The target was a DUF305 domain-containing protein from Micromonospora.

Target sequence: MIGGLDRVFLHAMTAHQERTLAIVRVAPQRIRQPGLRTLVAAVEATETDEVAQAREWLRAAGPDPGGHRHEHPDPSGAPDPVSRLRDTPAAGYDAVLVAVLVAQQRQAAELARAHLALAASPAVRDLARRIDESRTAQIRLLSALPVARVAP

Starting minibinder: MSVEELIDELEYLREVFARYDDPELAEAALPVIDLMLSEARRNPGAVEIWRREARRLFRVVVREAARRRR

Predicted complex (target, then binder):
């Protein structure tokens, strides 16, 4: 049984994950570095599974009781990451993609970490812990790629 | 599981992929296995996290290699 703060977290995290998925579904065609291609595919698989689980929990819990619905955040003034990637020349593509994904994964890890102390459902707390851990690992792997070292 | 056991398993998998007669699979796997070996040695206290990440990546490697061959 998920609590009200669990619902808020699941809506916010799913919205964030959907933005990450939009990036990783268009990105692979232009990736040059095989390690990056594999890590991007892992991000896609992981976040697809997580969104599916969160959606099932929200569906099973029924409609949000008054006032718990969330608008998906829209970063004001930030360039759209998909457009930024589209406009990046081939030579810089992998580096920009790493920078974009590290930012996405850092934000996801921060959101998940903040929810660890607030979660009412043990299952939702476990998902938040796994998101924090996986994103932290992904950031380390992405940042260790050679292309990350030349990115500004 | 200890970090030494994880490293041994990753080194074994690295050898398997390096010698397997499937260059698409090797190209997908080897760079990531090398990154994971480096990070696991640097951060030995996070063994369960690295084991979970390795399992996810192994599944993805097989899927991506199969996709690219078709």
């Amino acid at each position: 049984m998920i609590g009200g703060l669990d619902r808020v977290f699941l809506h916010a995290m799913t919205a964030h994950q959907e933005r990450t998925l939009a990036i990783v579904r268009v990105a692979p065609q232009r990736i040059r570095q095989p390690g990056l291609r594999t890590l991007v595919a892992a991000v896609e698989a992981t976040e697809t599974d997580e969104v599916a689980q969160a959606r099932e929990w929200l569906r099973a819990a029924g409609p949000d009781p008054g006032g718990h619905r969330h608008e998906h955040p829209d970063p004001s003034g930030a360039p759209d990451p998909v457009s930024r990637l589209r406009d990046t020349p081939a030579a810089g593509y992998d580096a920009v993609l790493v920078a974009v994904l590290v930012a996405q994964q850092r934000q996801a890890a921060e959101l998940a970490r903040a929810h660890l102390a607030l979660a009412a459902s043990p299952a939702v707390r476990d998902l938040a812990r796994r998101i924090d851990e996986s994103r932290t690992a992904q950031i380390r792997l992405l940042s260790a790629l050679p292309v990350a070292r030349v990115a500004p | 599981m200890s970090v030494e056991e994880l490293i041994d398993e990753l080194e074994y998998l690295r050898e398997v992929f390096a010698r397997y007669d499937d260059p698409e699979l090797a190209e997908a796997a080897l760079p990531v296995i090398d990154l994971m070996l480096s990070e696991a040695r640097r951060n030995p206290g996070a063994v369960e996290i690295w084991r979970r990440e390795a399992r996810r990546l192994f599944r993805v490697v097989v899927r991506e290699a199969a996709r690219r061959r078709r």

All structures and binding outcomes below came from computation, and none was measured.

## Candidate 1: position 68

The binder mutation p.Arg68Phe was predicted to destabilize the complex severely relative to the template (the best design so far, here the starting one). Arg68, in helix 3, had no consistent contact with the target, and the mutant could not be placed reliably, so the contacts left this loss unexplained.

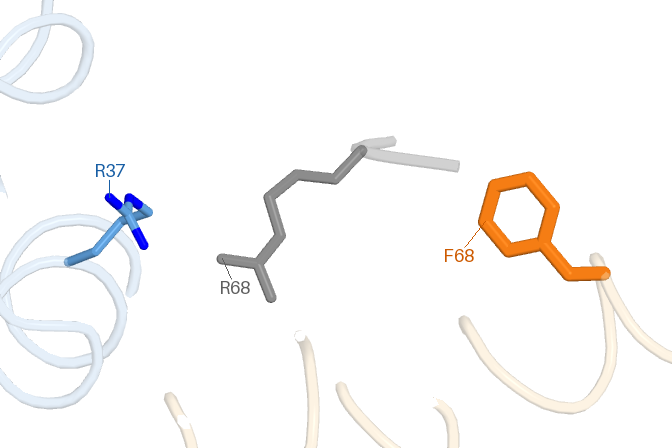
p.Arg68Phe overlaid on the template's pose near target Arg37, with the old side chain gray, the new one orange and target residues blue. Here and below, any dashes link polar atoms that lie close in one sampled model; only those that persist from model to model count as bonds in the text.

## Candidate 2: positions 52, 56 and 59

Together, p.Arg52Leu/p.Arg56Trp/p.Arg59His were predicted to destabilize the complex greatly. These helix 3 arginines had formed salt bridges, Arg52 with target Glu133 and the other two with target Asp49. No dependable pose emerged. Removing three positive charges opposite acidic residues was a plausible cause, though no single mutation could be blamed.

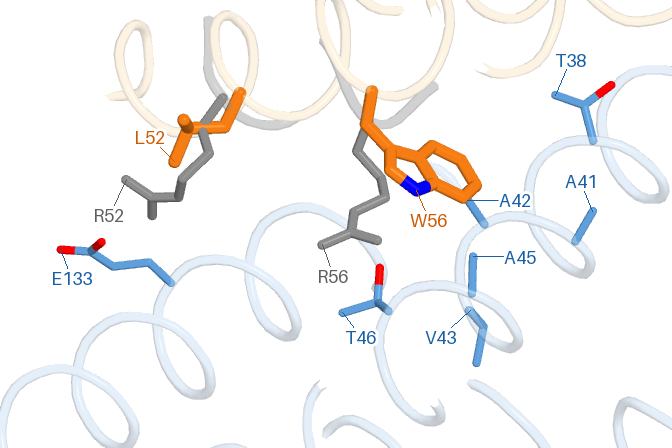
p.Arg56Trp and p.Arg52Leu overlaid on the template's pose, near target Ala42, Thr46 and Glu133.

## Candidate 3: position 35

A large predicted destabilization followed p.Leu35Asp. Leu35, in helix 2, had rested against target Ala144 and Leu145, whereas the mutant had no clear binding mode. Those nonpolar neighbors probably could not compensate a carboxylate for the water it would lose.

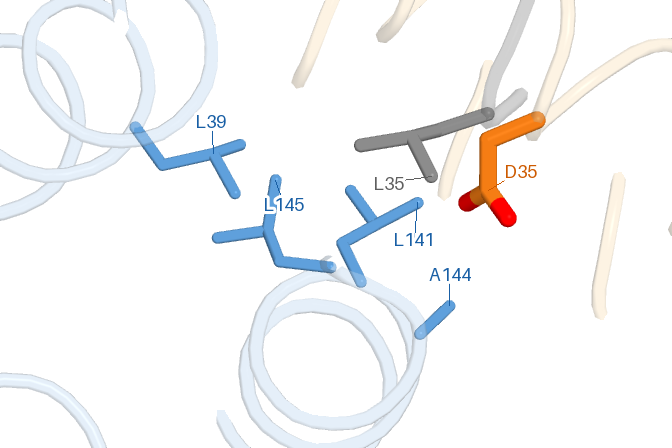
p.Leu35Asp overlaid on the template's pose, near target Ala144 and Leu145.

## Candidate 4: position 32

With p.Val32Gly, the complex was predicted to be less stable. Val32 had nestled against target Gly35, Thr38 and Leu39. The mutant's placement was uncertain, but glycine would likely leave that space empty and might also loosen helix 2.

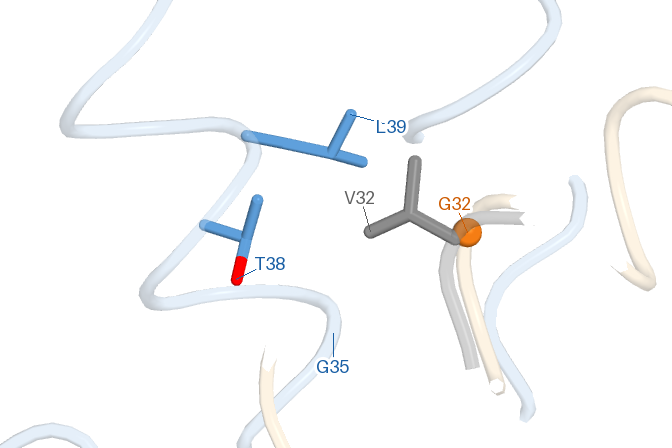
p.Val32Gly overlaid on the template's pose, near target Gly35, Thr38 and Leu39.

## Candidate 5: position 39

The mutation p.Glu39Ile was predicted to destabilize the complex sharply. Glu39, in helix 2, had only grazed target Arg140, Leu141 and Ala144, and the mutant found no convincing pose. Losing a negative charge near Arg140 may have mattered more than such light contact suggested.

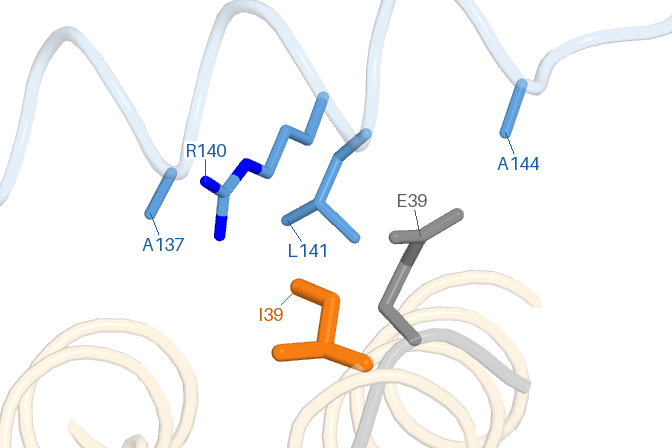
p.Glu39Ile overlaid on the template's pose, near target Arg140, Leu141 and Ala144.

## Candidate 6: positions 43, 53 and 68

Combining p.Asn43Gln/p.Glu53Ala/p.Arg68Ala was predicted to destabilize the complex. The binder's loop residue Asn43 had brushed target Arg140, Glu53 had skimmed target Ser134, Ala137 and Gln138, and Arg68 had no lasting partner. With the mutant's pose unresolved, these faint contacts identified no cause.

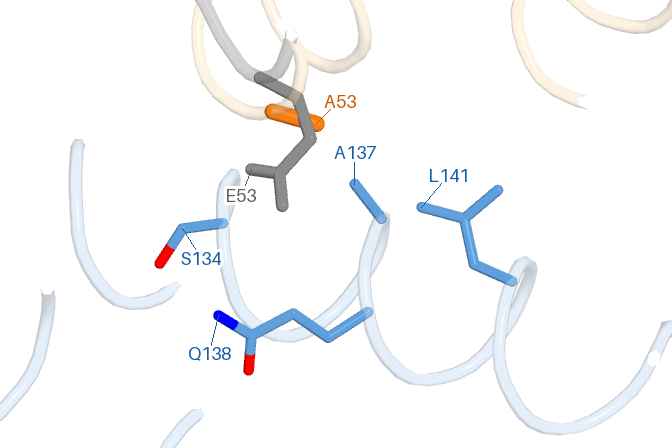
p.Glu53Ala beside target Ser134, Ala137 and Gln138.

## Candidate 7: position 28

The mutation p.Ala28Gly was predicted to stabilize the complex greatly, and this candidate became the template. Ala28, in helix 2, had made a backbone hydrogen bond to target Thr38, while Gly28 only lightly touched target Pro34, Gly35 and Thr38.

Removing the methyl group may have let the helices settle together better. Consistent with that, binder Glu39 now formed a salt bridge with target Arg140, and binder Glu53 a hydrogen bond with target Ser134.

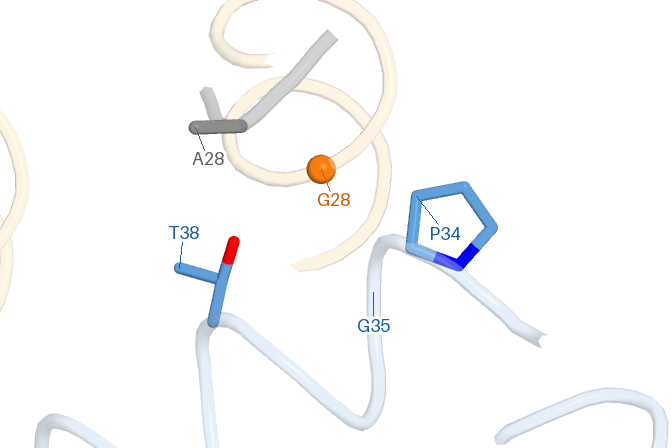
p.Ala28Gly beside target Pro34, Gly35 and Thr38.

## Candidate 8: position 43

On the new template, p.Asn43His was predicted to destabilize the complex markedly. Asn43 had no persistent contact here, and His43 just reached target Arg140. That hardly explained the loss, though asparagine can adopt unusual backbone angles and may have suited the loop better.

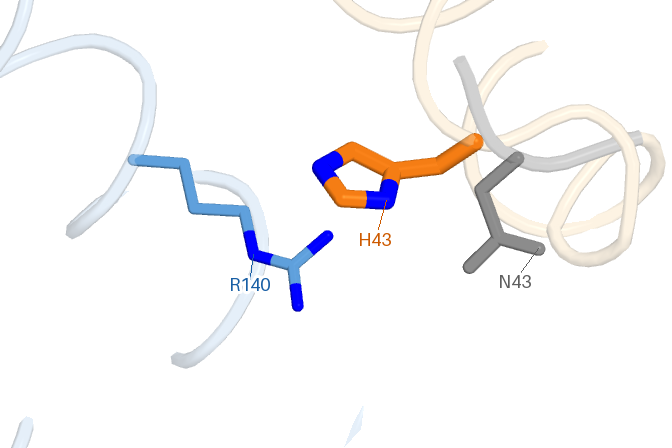
p.Asn43His beside target Arg140.

## Candidate 9: position 28

Introducing p.Gly28Met was predicted to cause a major destabilization. Gly28 had sat by target Pro34, Gly35 and Thr38, and with methionine no reliable pose remained. Since glycine had also outperformed alanine, this spot seemed to have little room for a side chain.

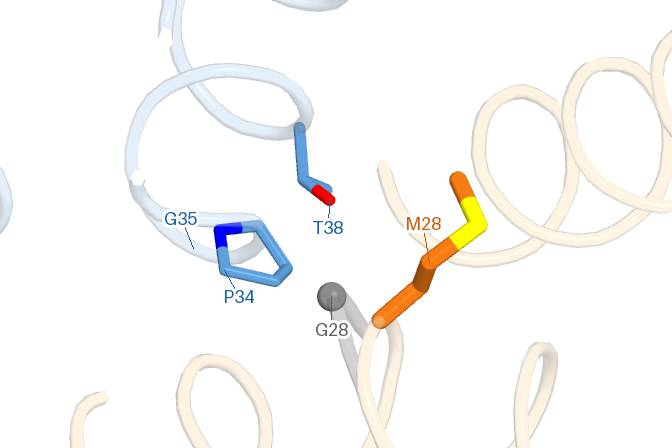
p.Gly28Met beside target Pro34, Gly35 and Thr38.

## Candidate 10: positions 31, 53 and 56

The set p.Pro31Glu/p.Glu53Ile/p.Arg56Gln was predicted to destabilize the complex strongly. Glu31 gained a hydrogen bond to the backbone of target Gly35, where proline had made no regular contact. However, Ile53 lost the hydrogen bond to target Ser134, and Gln56 replaced a salt bridge to target Asp49 with a hydrogen bond while losing target Thr46.

Binder Arg52 also lost its bridge to target Glu133 and lay near the like-charged target Arg130. The disrupted polar network along helix 3 probably outweighed the gain.

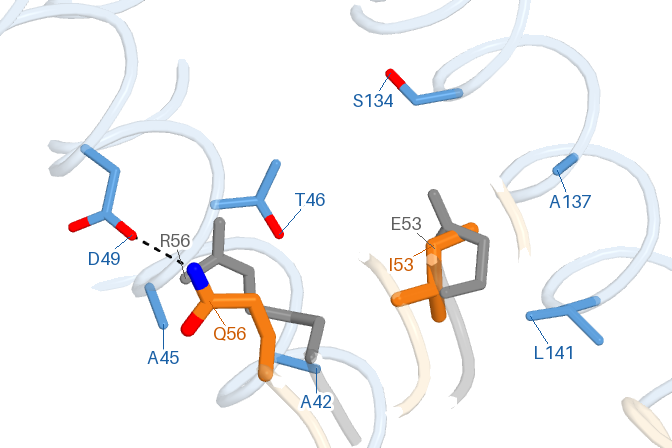
p.Arg56Gln and p.Glu53Ile near target Thr46, Asp49, Ser134 and Ala137.

## Candidate 11: position 52

Alone, p.Arg52Ala was predicted to destabilize the complex substantially. Arg52 had lain against target Arg130 and paired with target Glu133, and the mutant could not be positioned with confidence. Alanine lacked both the reach and the charge, so either loss could have been responsible.

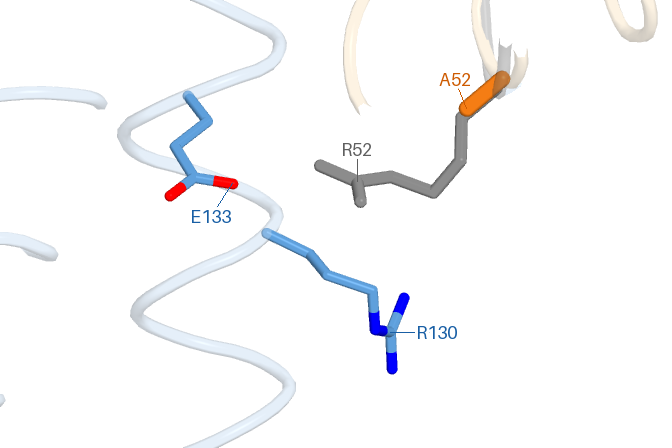
p.Arg52Ala beside target Arg130 and Glu133.

## Candidate 12: position 57

Predicted stability fell steeply with p.Leu57Lys. Leu57, in helix 3, had made only glancing contact with target Thr38, and the mutant's pose was undetermined. A charge here may have been poorly solvated or disturbed the binder's own packing.

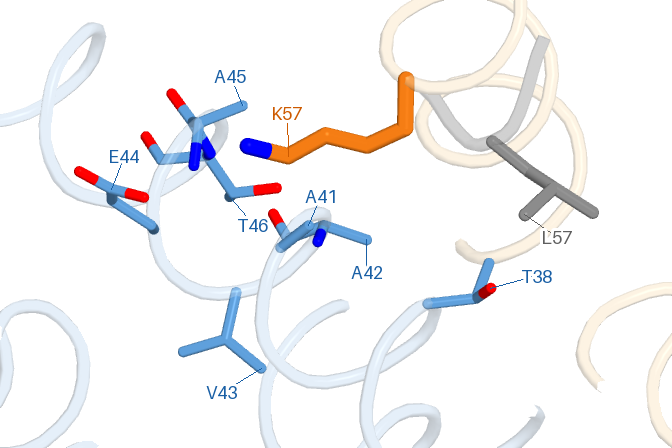
p.Leu57Lys overlaid on the template's pose, near target Thr38, Ala41 and Ala42.

## Candidate 13: positions 27, 39 and 56

The combination p.Glu27Asp/p.Glu39Asp/p.Arg56Tyr was predicted to destabilize the complex heavily. Glu27 had leaned on target Pro34, Glu39 had paired with target Arg140, and Arg56 had engaged target Ala42, Ala45, Thr46 and Asp49. No trustworthy pose resulted. The shorter aspartates may have fallen short of their partners, or the rigid tyrosine may have fitted badly.

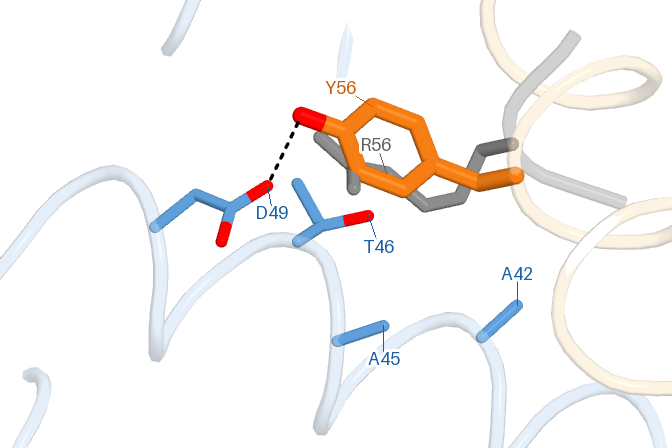
p.Arg56Tyr beside target Ala42, Ala45, Thr46 and Asp49.

## Candidate 14: position 49

For p.Ile49Thr, the prediction was a less stable complex. Both side chains, in helix 3, rested on target Glu133, so the contacts offered little explanation. The smaller threonine perhaps buried less nonpolar surface without gaining a polar bond.

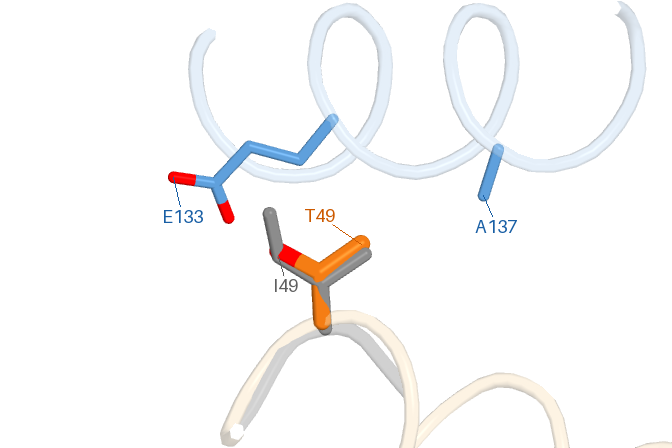
p.Ile49Thr beside target Glu133 and Ala137.

## Candidate 15: positions 31, 56 and 57

Jointly, p.Pro31Thr/p.Arg56Gln/p.Leu57Val were predicted to stabilize the complex greatly, and all three were carried into the template. Thr31 added packing against target Gly35. Gln56 kept the hydrogen bond to target Thr46 but gave up the salt bridge to target Asp49, and Val57 grazed target Thr38 and Ala42. Binder Glu24 newly met target Pro34 and formed a salt bridge with target Arg37.

Replacing proline may have regularized helix 2, but no mutation was isolated. Gln56 had also appeared in candidate 10, so its companions evidently mattered.

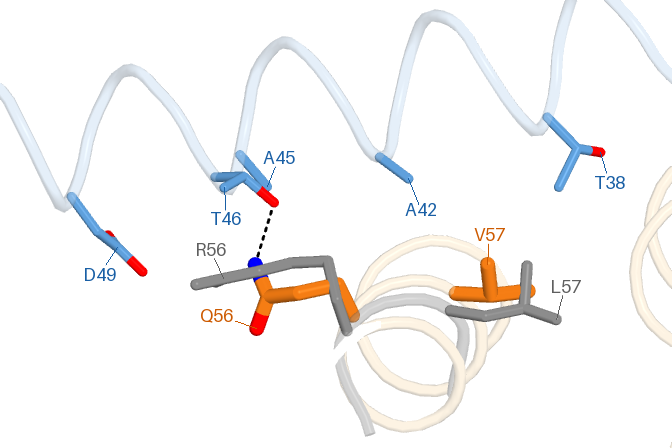
p.Arg56Gln and p.Leu57Val near target Thr38, Ala42, Thr46 and Asp49.

## Candidate 16: position 49

Repeated on this template, p.Ile49Thr was predicted to leave stability essentially unchanged and was not kept. Thr49 packed against target Glu133 as isoleucine had, but this time also hydrogen-bonded to it, possibly offsetting the cost seen earlier.

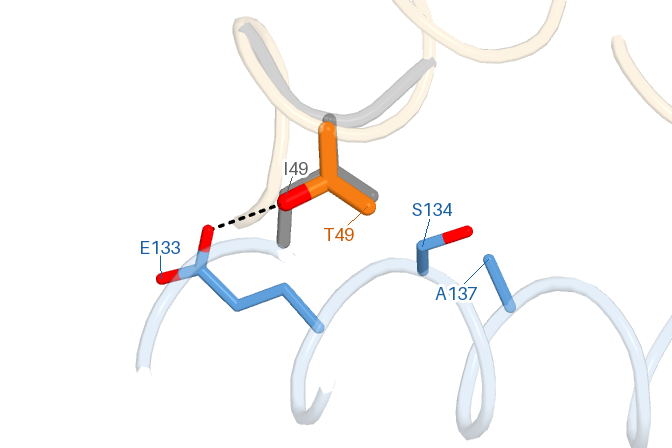
p.Ile49Thr beside target Glu133, Ser134 and Ala137.

## Candidate 17: position 31

The mutation p.Thr31Trp was predicted to destabilize the complex. Tryptophan kept the contact with target Gly35 and reached target Leu145 and Pro146, but binder Leu35 lost its hold on Leu145. The bulky ring apparently gained contacts at its neighbor's expense.

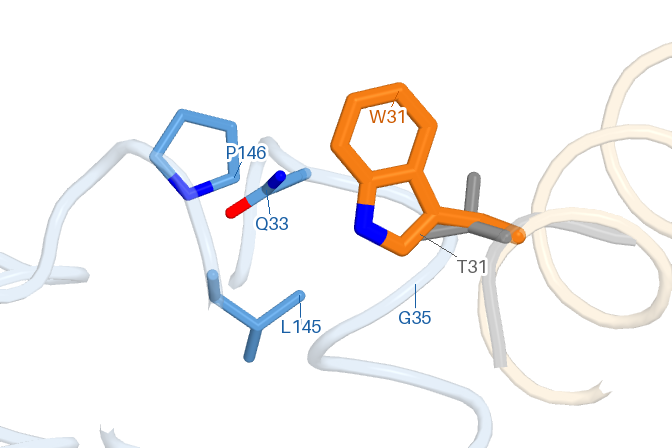
p.Thr31Trp beside target Gly35, Leu145 and Pro146.

## Candidate 18: position 52

No appreciable change in stability was predicted for p.Arg52Phe, and the template stayed. Phenylalanine gave up the salt bridge to target Glu133 but avoided the like charge of target Arg129, and it packed against target Thr46 and Arg130. Binder Ile49 gained contact with target Ser134, while binder Gln56 lost its hydrogen bond to Thr46.

These changes seemingly balanced. Alongside the alanine result on an earlier template, this suggested that bulk could substitute for charge here.

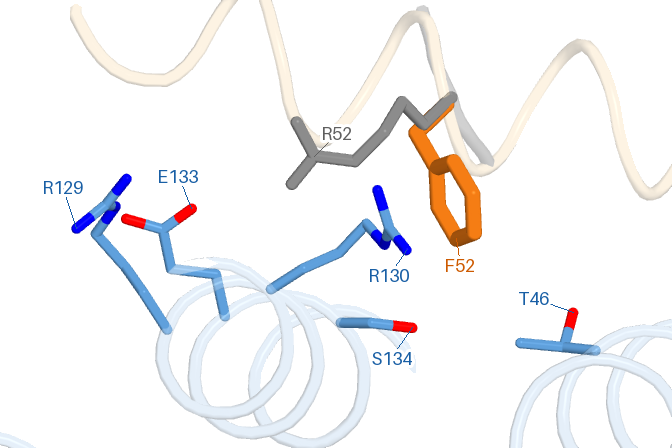
p.Arg52Phe beside target Thr46, Arg129, Arg130 and Glu133.

## The final design and the target's preferences

Candidate 15, carrying p.Ala28Gly/p.Pro31Thr/p.Arg56Gln/p.Leu57Val, was the best overall. It had a confidently modelled interface and was predicted to form a far more stable complex than the starting design.

Final sequence: MSVEELIDELEYLREVFARYDDPELAEGALTVIDLMLSEARRNPGAVEIWRREARQVFRVVVREAARRRR

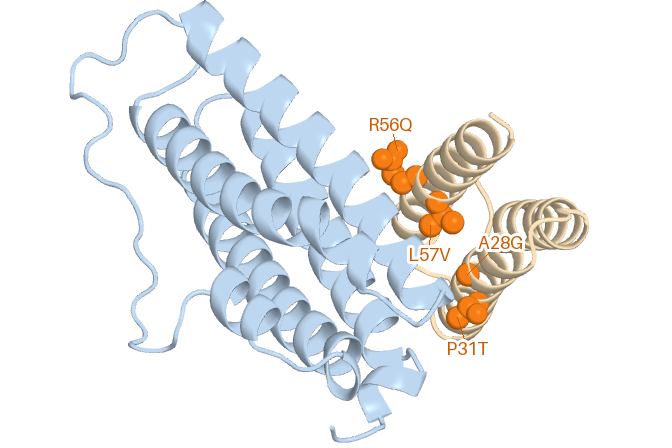
The whole final complex, with the target pale blue, the binder pale orange and side chains differing from the start as orange spheres.

Along binder helix 2, the predictions favored glycine at 28, a modest side chain at 31, and nonpolar Val32 and Leu35 against target Leu39, Ala144 and Leu145. Binder Met36, Trp50 and Val60, never varied, covered target Leu141, Ala137, Ala41 and Ala42.

Around that core, the favored design paired binder Glu24 with target Arg37, Glu39 with Arg140, Glu53 with Ser134, Gln56 with Thr46 and Arg59 with Asp49. Binder position 52 appeared to need a large side chain, either arginine or phenylalanine, and isoleucine was the safer choice at 49.

The predictions argued against bulk at binder positions 28 and 31, charge at 35 and 57, truncation at 32 and 52, and losing the acid at 39. They also disfavored His43 and Phe68, although both replaced residues with little or no contact with the target.